The target is a nuclear transport factor 2 family protein from Nocardia, with this sequence: MNYGKAVTAAEAYLKAIDGDDPQRVVDLFADEFTWEDPVGSEPLSDKTVLHQRYASAAGGIRVIQSGPIRGSHGNAAAAPFEFELRLEALGGPKRVRVVNIFTVNDAGLITSMKAYWSPEDIQDI

The starting binder is an antibody Fv, with these heavy and light chains: VH: QVQLVESGGGVVQPGRSLRLSCASSGFTDNPPDMHWVRQPPGKGLEWVAFILFFLNLKYYSDSVKGRFTISRDNSKNTVYLQMNSLRAEDTALYYCARYSGKYSEITGLAYWGQGTLVTVSS VL: EIVLTQSPSSLSASVQDRVTITCRASQVIDDRLAWFQQKPGKAPKLLIYAASTLQSGVPSRFRGSGSGTDFTLTISSLQPEDFATYYCQQNMSPELTFGGGTKVDIK

A model of the two together, with the target as the first chain:
Amino acid sequence: MNYGKAVTAAEAYLKAIDGDDPQRVVDLFADEFTWEDPVGSEPLSDKTVLHQRYASAAGGIRVIQSGPIRGSHGNAAAAPFEFELRLEALGGPKRVRVVNIFTVNDAGLITSMKAYWSPEDIQDI
Amino acid sequence: QVQLVESGGGVVQPGRSLRLSCASSGFTDNPPDMHWVRQPPGKGLEWVAFILFFLNLKYYSDSVKGRFTISRDNSKNTVYLQMNSLRAEDTALYYCARYSGKYSEITGLAYWGQGTLVTVSS
Amino acid sequence: EIVLTQSPSSLSASVQDRVTITCRASQVIDDRLAWFQQKPGKAPKLLIYAASTLQSGVPSRFRGSGSGTDFTLTISSLQPEDFATYYCQQNMSPELTFGGGTKVDIK
């Protein structure tokens, strides 16, 4: 049973995206994984593409945890949070509300991440 | 040396489809967020579409919504514009354009390709 | 949709003249306005962003001013290479719009 491992992985993820090193995010993922952000979009499973995705926003994200990370029986955790996003393409700073669901393997590496948000969860600051 | 190169333009009949490509090279900091901007012959600039890489968000002008789809190949530095149900008013030189990639600073659309011509005629 | 109205639509000027082009937005866009120069057969070139910030490599004779709804591009001493069409562009959101353009011709 992996009660604490999924919560630990989710905490590490939030800390990693707040930083400026996209490799620290990628290193949290297992070799075989799915990454779906937002849910309903085409999933990613390639670490090179994942690195590029987080590199495109590295240094522009400030995480605000809006609620506790919840673990359960098994290998999953739910992480509600918000982040501030500063990208030139957006015209000005934004706040994004999201809930991520993480699943981990026995080593505590992320095998699935699903992010729940939609365009109305992006607000001007 | 940074470069954007559009391709895939041509002459087509109304109602047909074309796919444009925007290949980028020499950008080492970020994968490109990309705008498509078109210019009908002898007329001004008209924004067409935008893809935001980090959030995978897509935006379209009202004139192309439902007919055009912007996308990217995750394995390449290439953005596509799939143009369906083409009309005579879609005739234009199509540019791709992007920001310099700085996160906390607005820098405007500093990089442009030279364009690819789409002609829709019966 | 945010409409940008440029004036004049065209003008004639001599080398070393001071040239002023205006851009009016249909709603408040703060300082989220850029100016572009375009020569025939060439892609647009960014001159000014954030209403008044000069793009790297652009000569200091180009100056942007204004905020809110009324914006101005000024060329303090027109040079032969400045005969072109000029566009304003707003980026209040990812859905961009351009002004109709101002053609600057040699007198």

The site on the target includes a helical stretch around Q52 to A57, an exposed run from L87 to G92, and a hydrophobic patch around L85 and W117. The heavy chain makes most of the starting contacts, especially through CDR-H2. Numbering runs sequentially along each chain and follows no antibody scheme. All the complexes here are computer models, so every outcome is a prediction, with nothing measured. Each design modifies the best one so far, called the incumbent, and is compared with it.

Q: Heavy L55, in CDR-H2, rests against target L85 and W117. What does L55F do?

A: The modelled interaction gets weaker, and the starting design stays. The phenylalanine adds contacts with target F83, V96 and I122, but neighbouring heavy F54 loses target L85. The ring may be crowding its neighbour, so touching more residues need not mean a better fit.

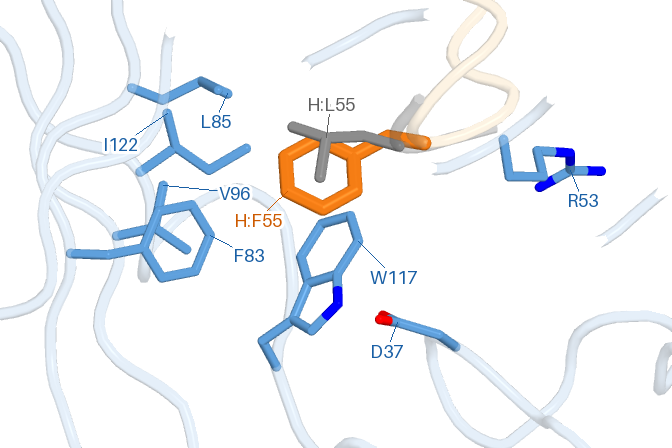
Heavy L55F near target L85, V96 and W117, with the old side chain gray, the new one orange and target residues blue. Dashes in these pictures mark polar contacts in a single prediction; the text goes by what most predictions agree on, which may be fewer bonds.

Q: Heavy S104 grazes target R86, light R32 hydrogen-bonds to the target G91 backbone, and light P94 sits against target L90. What about heavy S104E with light R32L/P94Y?

A: This is expected to hurt, and is dropped. Leucine cannot replace the hydrogen bond, while the tyrosine and glutamate only skim the target. Heavy F54 also loses its backbone hydrogen bond to target R53. Any of these could contribute.

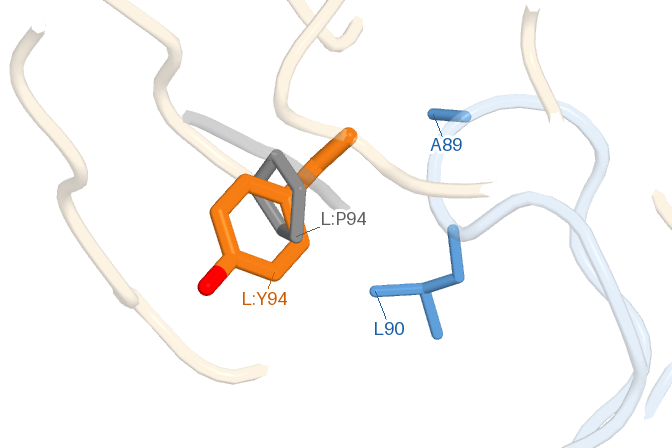
Light P94Y beside target A89 and L90.

Q: In CDR-H3, heavy Y103 touches target A58, next to the loosely engaged heavy S104. How does Y103L/S104R fare?

A: Predicted binding hardly moves, so the incumbent stays. The leucine spreads across target S56, A57, A58 and L87, and the arginine hydrogen-bonds to the target G59 backbone. The contacts don't explain the lack of gain.

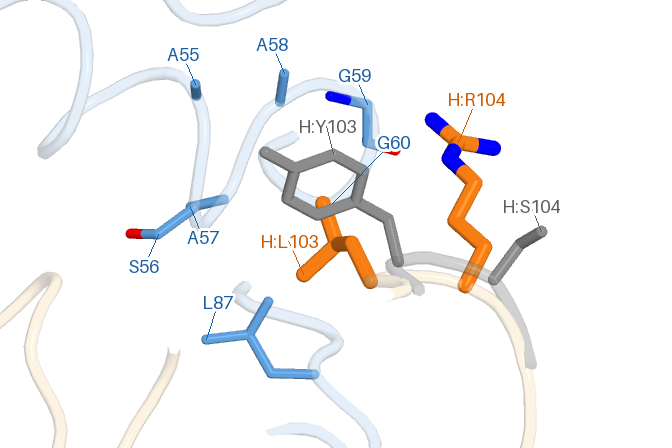
Heavy Y103L/S104R near target A57, G59 and L87, with the old binder laid onto the new pose.

Q: Heavy L55 meets target L85 and W117, heavy N56 brushes target R53, and heavy Y103 touches target A58. What comes of L55M/N56D/Y103V?

A: The modelled interaction gets stronger, making this the incumbent. Methionine keeps target W117, aspartate lies loosely by target P38 and W117, and valine settles against target S56, A57 and L87. A flexible chain at heavy 55 or a compact one at heavy 103 may fit better, but the credit can't be divided.

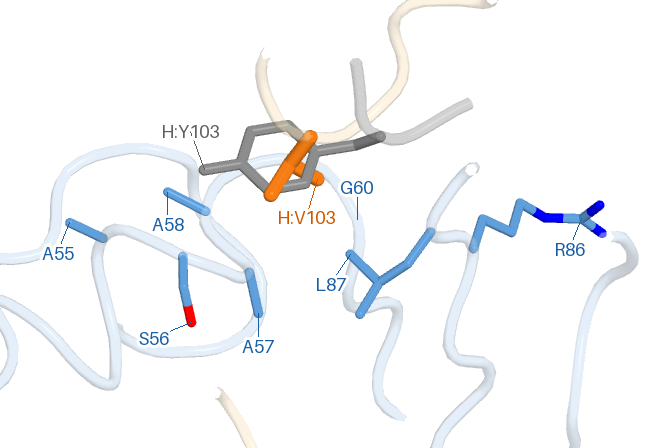
Heavy Y103V among target S56, A57 and L87.

Q: Heavy N30, in CDR-H1, makes glancing contact with target A55. Does N30P matter?

A: It is expected to make little difference, and isn't kept. Proline lies closer against target A55 and S56, but this patch at the rim probably offers little to gain.

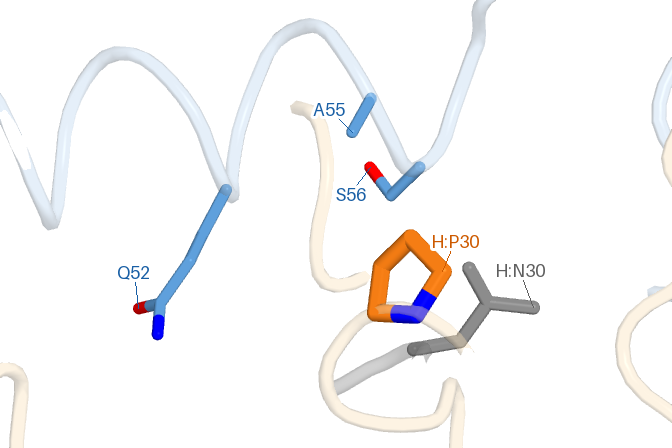
Heavy N30P near target Q52, A55 and S56.

Q: Heavy Y99, in CDR-H3, leans on target A89. What happens with Y99P?

A: The modelled interaction holds level, and the incumbent stays. Proline finds no lasting contact, while heavy F50 picks up target L90. The tyrosine ring appears dispensable.

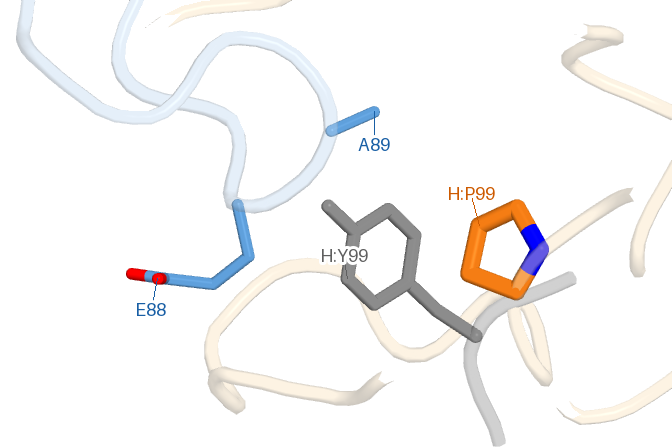
Heavy Y99P beside target E88 and A89.

Q: In CDR-H2, heavy F50 touches target A89, heavy L52 covers target L87 and L90, and heavy L57 meets target W117 and I122. What about F50Y/L52A/L57Y?

A: The trio is expected to hurt, and is discarded. Alanine reaches neither target leucine, heavy Y57 keeps only target I122, and heavy Y50 shifts to target L90. Light R32 loses its hydrogen bond too. Reduced hydrophobic coverage is a plausible cause.

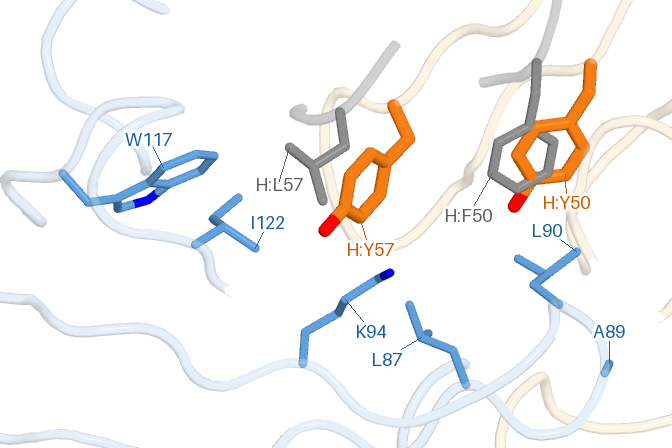
Heavy F50Y and L57Y near target A89, L90, W117 and I122.

Q: Heavy Y99 rests on target A89, while light R32 now forms a salt bridge with target E88 and a hydrogen bond to the target G91 backbone. How does heavy Y99P with light R32Y do?

A: The pair is expected to help, and joins the incumbent. Light Y32 lies against target G91 and G92, heavy P99 meets target E88 and A89, and heavy D56 gains a backbone hydrogen bond with target D37. Since Y99P alone was neutral, the gain probably comes from R32Y or from the pairing. Glycines leave their backbone exposed, which may suit a flat ring well enough to outweigh the lost salt bridge.

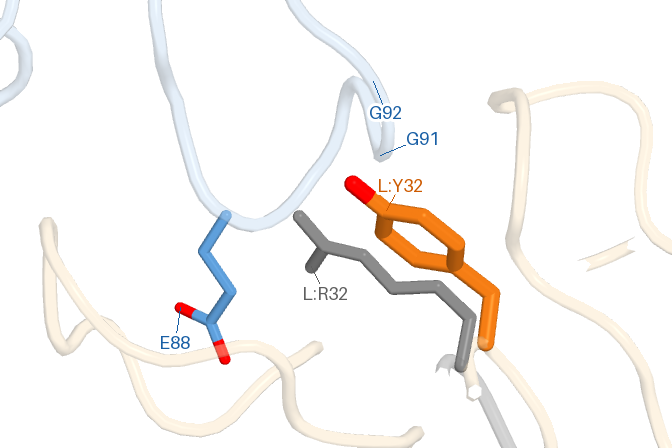
Light R32Y beside target E88, G91 and G92.

Q: Heavy L52 still covers target L87 and L90, and heavy L57 still meets target W117 and I122. What does L52D/L57F do?

A: The modelled interaction gets much weaker, and the incumbent stands. No reliable binding arrangement emerges, so new contacts can't be read. Burying a charge against two leucines would be costly, though the ring at heavy 57 may share the blame.

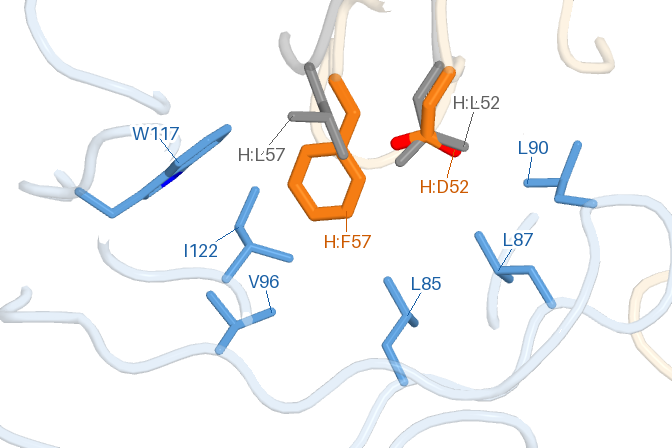
Heavy L52D/L57F with target L87, L90, W117 and I122.

Q: Heavy M55 touches target W117, while heavy G101 and T107 both hydrogen-bond to target E88. What follows from M55H/G101L/T107K?

A: These are expected to hurt badly, and none is kept. Histidine touches target D37 and W117, but both hydrogen bonds to target E88 vanish, along with one from heavy K102. The lysine makes no lasting contact despite its complementary charge. Target E88 seems to need a precisely shaped loop, which may depend on glycine at heavy 101.

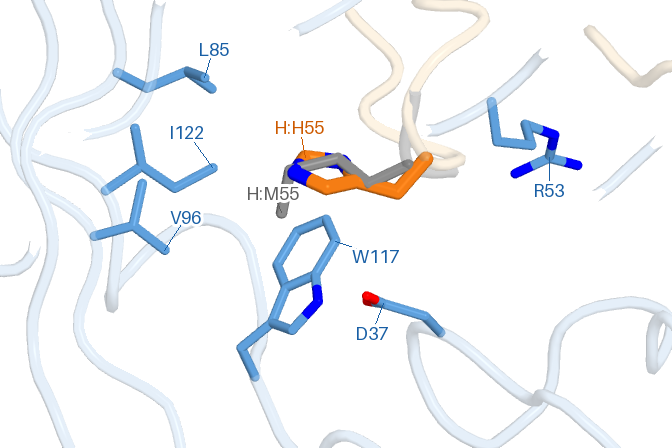
Heavy M55H near target D37 and W117.

Q: Heavy G108 skims target E88, light Y32 lies on target G91 and G92, and light M92 shares a backbone hydrogen bond with target G92. What about heavy G108H with light Y32Q/M92Y?

A: Predicted binding falls sharply, so the incumbent stays. Histidine and glutamine hold no contacts, and light Y92 only brushes target G91. Like charges also draw close, heavy R72 to target R53 and heavy D73 to target E42. Losing hold of the glycine turn may let the whole binder shift.

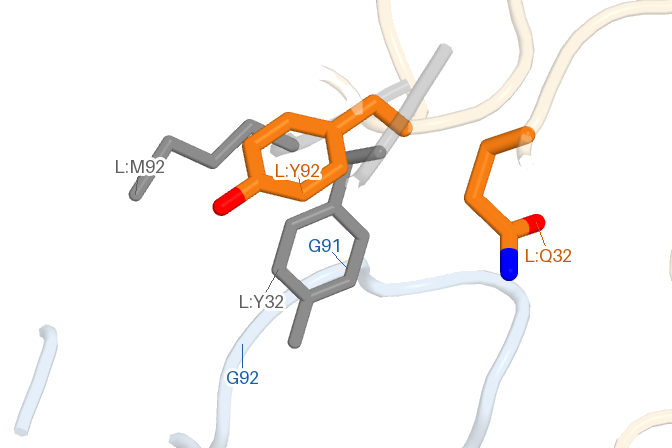
Light Y32Q/M92Y beside target G91 and G92.

Q: Heavy F54 nestles among target Y54, A57, I61 and L85, and light Y32 covers target G91 and G92. How does heavy F54I with light Y32W fare?

A: The modelled interaction becomes far weaker, and both are dropped. Tryptophan keeps the glycine contacts, while isoleucine touches target R53, Y54 and A57 but misses I61 and L85. An underfilled pocket is a likely cause, though the bulkier tryptophan isn't cleared.

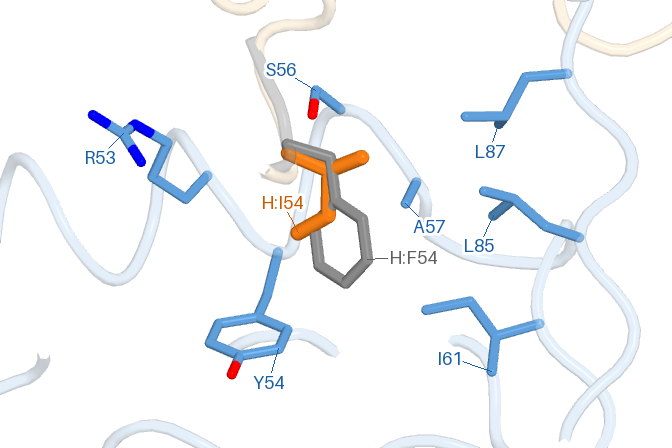
Heavy F54I among target Y54, A57, I61 and L85.

Q: With heavy F54 in that same pocket, what does F54Y do alone?

A: No real change in binding is expected, and phenylalanine stays. Tyrosine keeps target Y54, A57 and I61, though not L85. This fits a pocket that favors an aromatic ring and tolerates a hydroxyl.

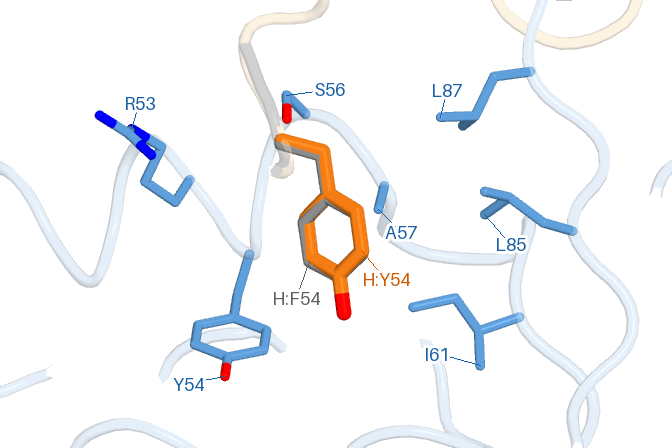
Heavy F54Y among target Y54, A57, I61 and L85.

Q: Light M92, in CDR-L3, holds target G92 through a backbone hydrogen bond. What happens with M92R?

A: The modelled interaction gets stronger, and this becomes the incumbent. Arginine keeps that bond, forms a salt bridge with target D124, and adds hydrogen bonds involving its own backbone with target K94 and its side chain with the target I125 backbone. As a lone substitution it earns the credit, probably because its long, positive side chain reaches the acidic end of the target chain.

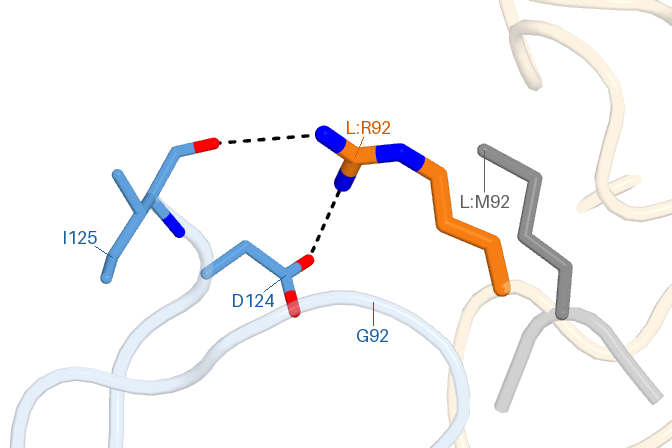
Light M92R with target G92, D124 and I125.

Q: Heavy N30 now touches target Q52, heavy M55 meets target W117, and heavy T107 hydrogen-bonds to target E88. What about N30P/M55L/T107G?

A: Predicted binding is about unchanged, so the incumbent stays. Proline adds target S56 and leucine adds target W35 and D37, while glycine gives up the bonds to target E88. Gains and losses may cancel, or heavy T107 may simply be dispensable.

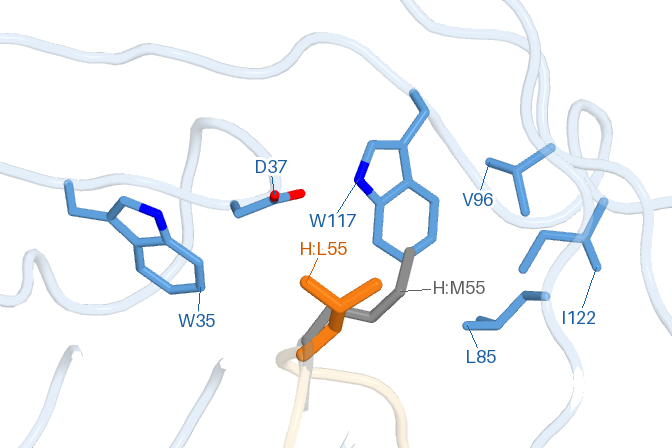
Heavy M55L near target W35, D37 and W117.

Q: Heavy N30 touches target Q52, heavy F53 lies along target Q52, R53 and S56, and light S93 hydrogen-bonds to target K94 and D124. How does heavy N30D/F53I with light S93D do?

A: It is expected to hurt a great deal, and is set aside. Isoleucine retains only a backbone hydrogen bond to target R53, and heavy D30 scarcely reaches target Q52. Light D93 gains a salt bridge with target K94 but sits close to the negative target D124. Lost helix coverage and charge repulsion are both plausible causes.

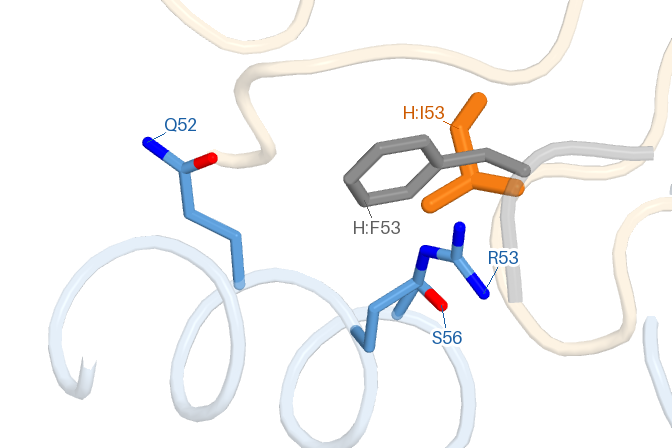
Heavy F53I beside target Q52, R53 and S56.

The best design overall carries heavy L55M/N56D/Y99P/Y103V and light R32Y/M92R. Its modelled interaction is far stronger than the start's, and its interface is predicted with confidence.

Its sequences are: VH: QVQLVESGGGVVQPGRSLRLSCASSGFTDNPPDMHWVRQPPGKGLEWVAFILFFMDLKYYSDSVKGRFTISRDNSKNTVYLQMNSLRAEDTALYYCARPSGKVSEITGLAYWGQGTLVTVSS VL: EIVLTQSPSSLSASVQDRVTITCRASQVIDDYLAWFQQKPGKAPKLLIYAASTLQSGVPSRFRGSGSGTDFTLTISSLQPEDFATYYCQQNRSPELTFGGGTKVDIK

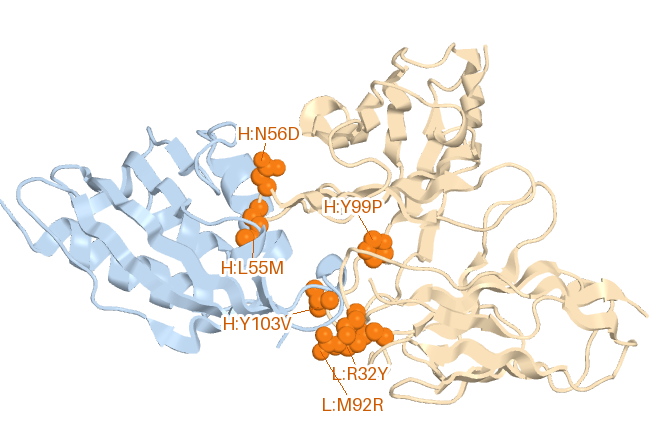
The final complex, with the target pale blue, the binder pale orange and side chains that differ from the start as orange spheres.

The predictions favor a hydrophobic CDR-H2: phenylalanine at heavy 53 along the target helix, phenylalanine or tyrosine at heavy 54 in the pocket by target I61, leucines at heavy 52 and 57, and methionine or leucine at heavy 55 against target W117. They also favor a CDR-H3 that surrounds target E88 with hydrogen bonds from heavy S100, G101, K102 and T107. On the light chain, they favor tyrosine at 32 over the target's glycine turn, arginine at 92 for target D124, and a neutral hydrogen-bonding serine at 93.

The clearest thing to avoid is phenylalanine at heavy 55. On the less direct evidence of combined substitutions, the predictions also argue against shrinking or charging heavy 52, removing the rings at heavy 53 and 54, adding bulk at heavy 101, and placing a negative charge beside target D124.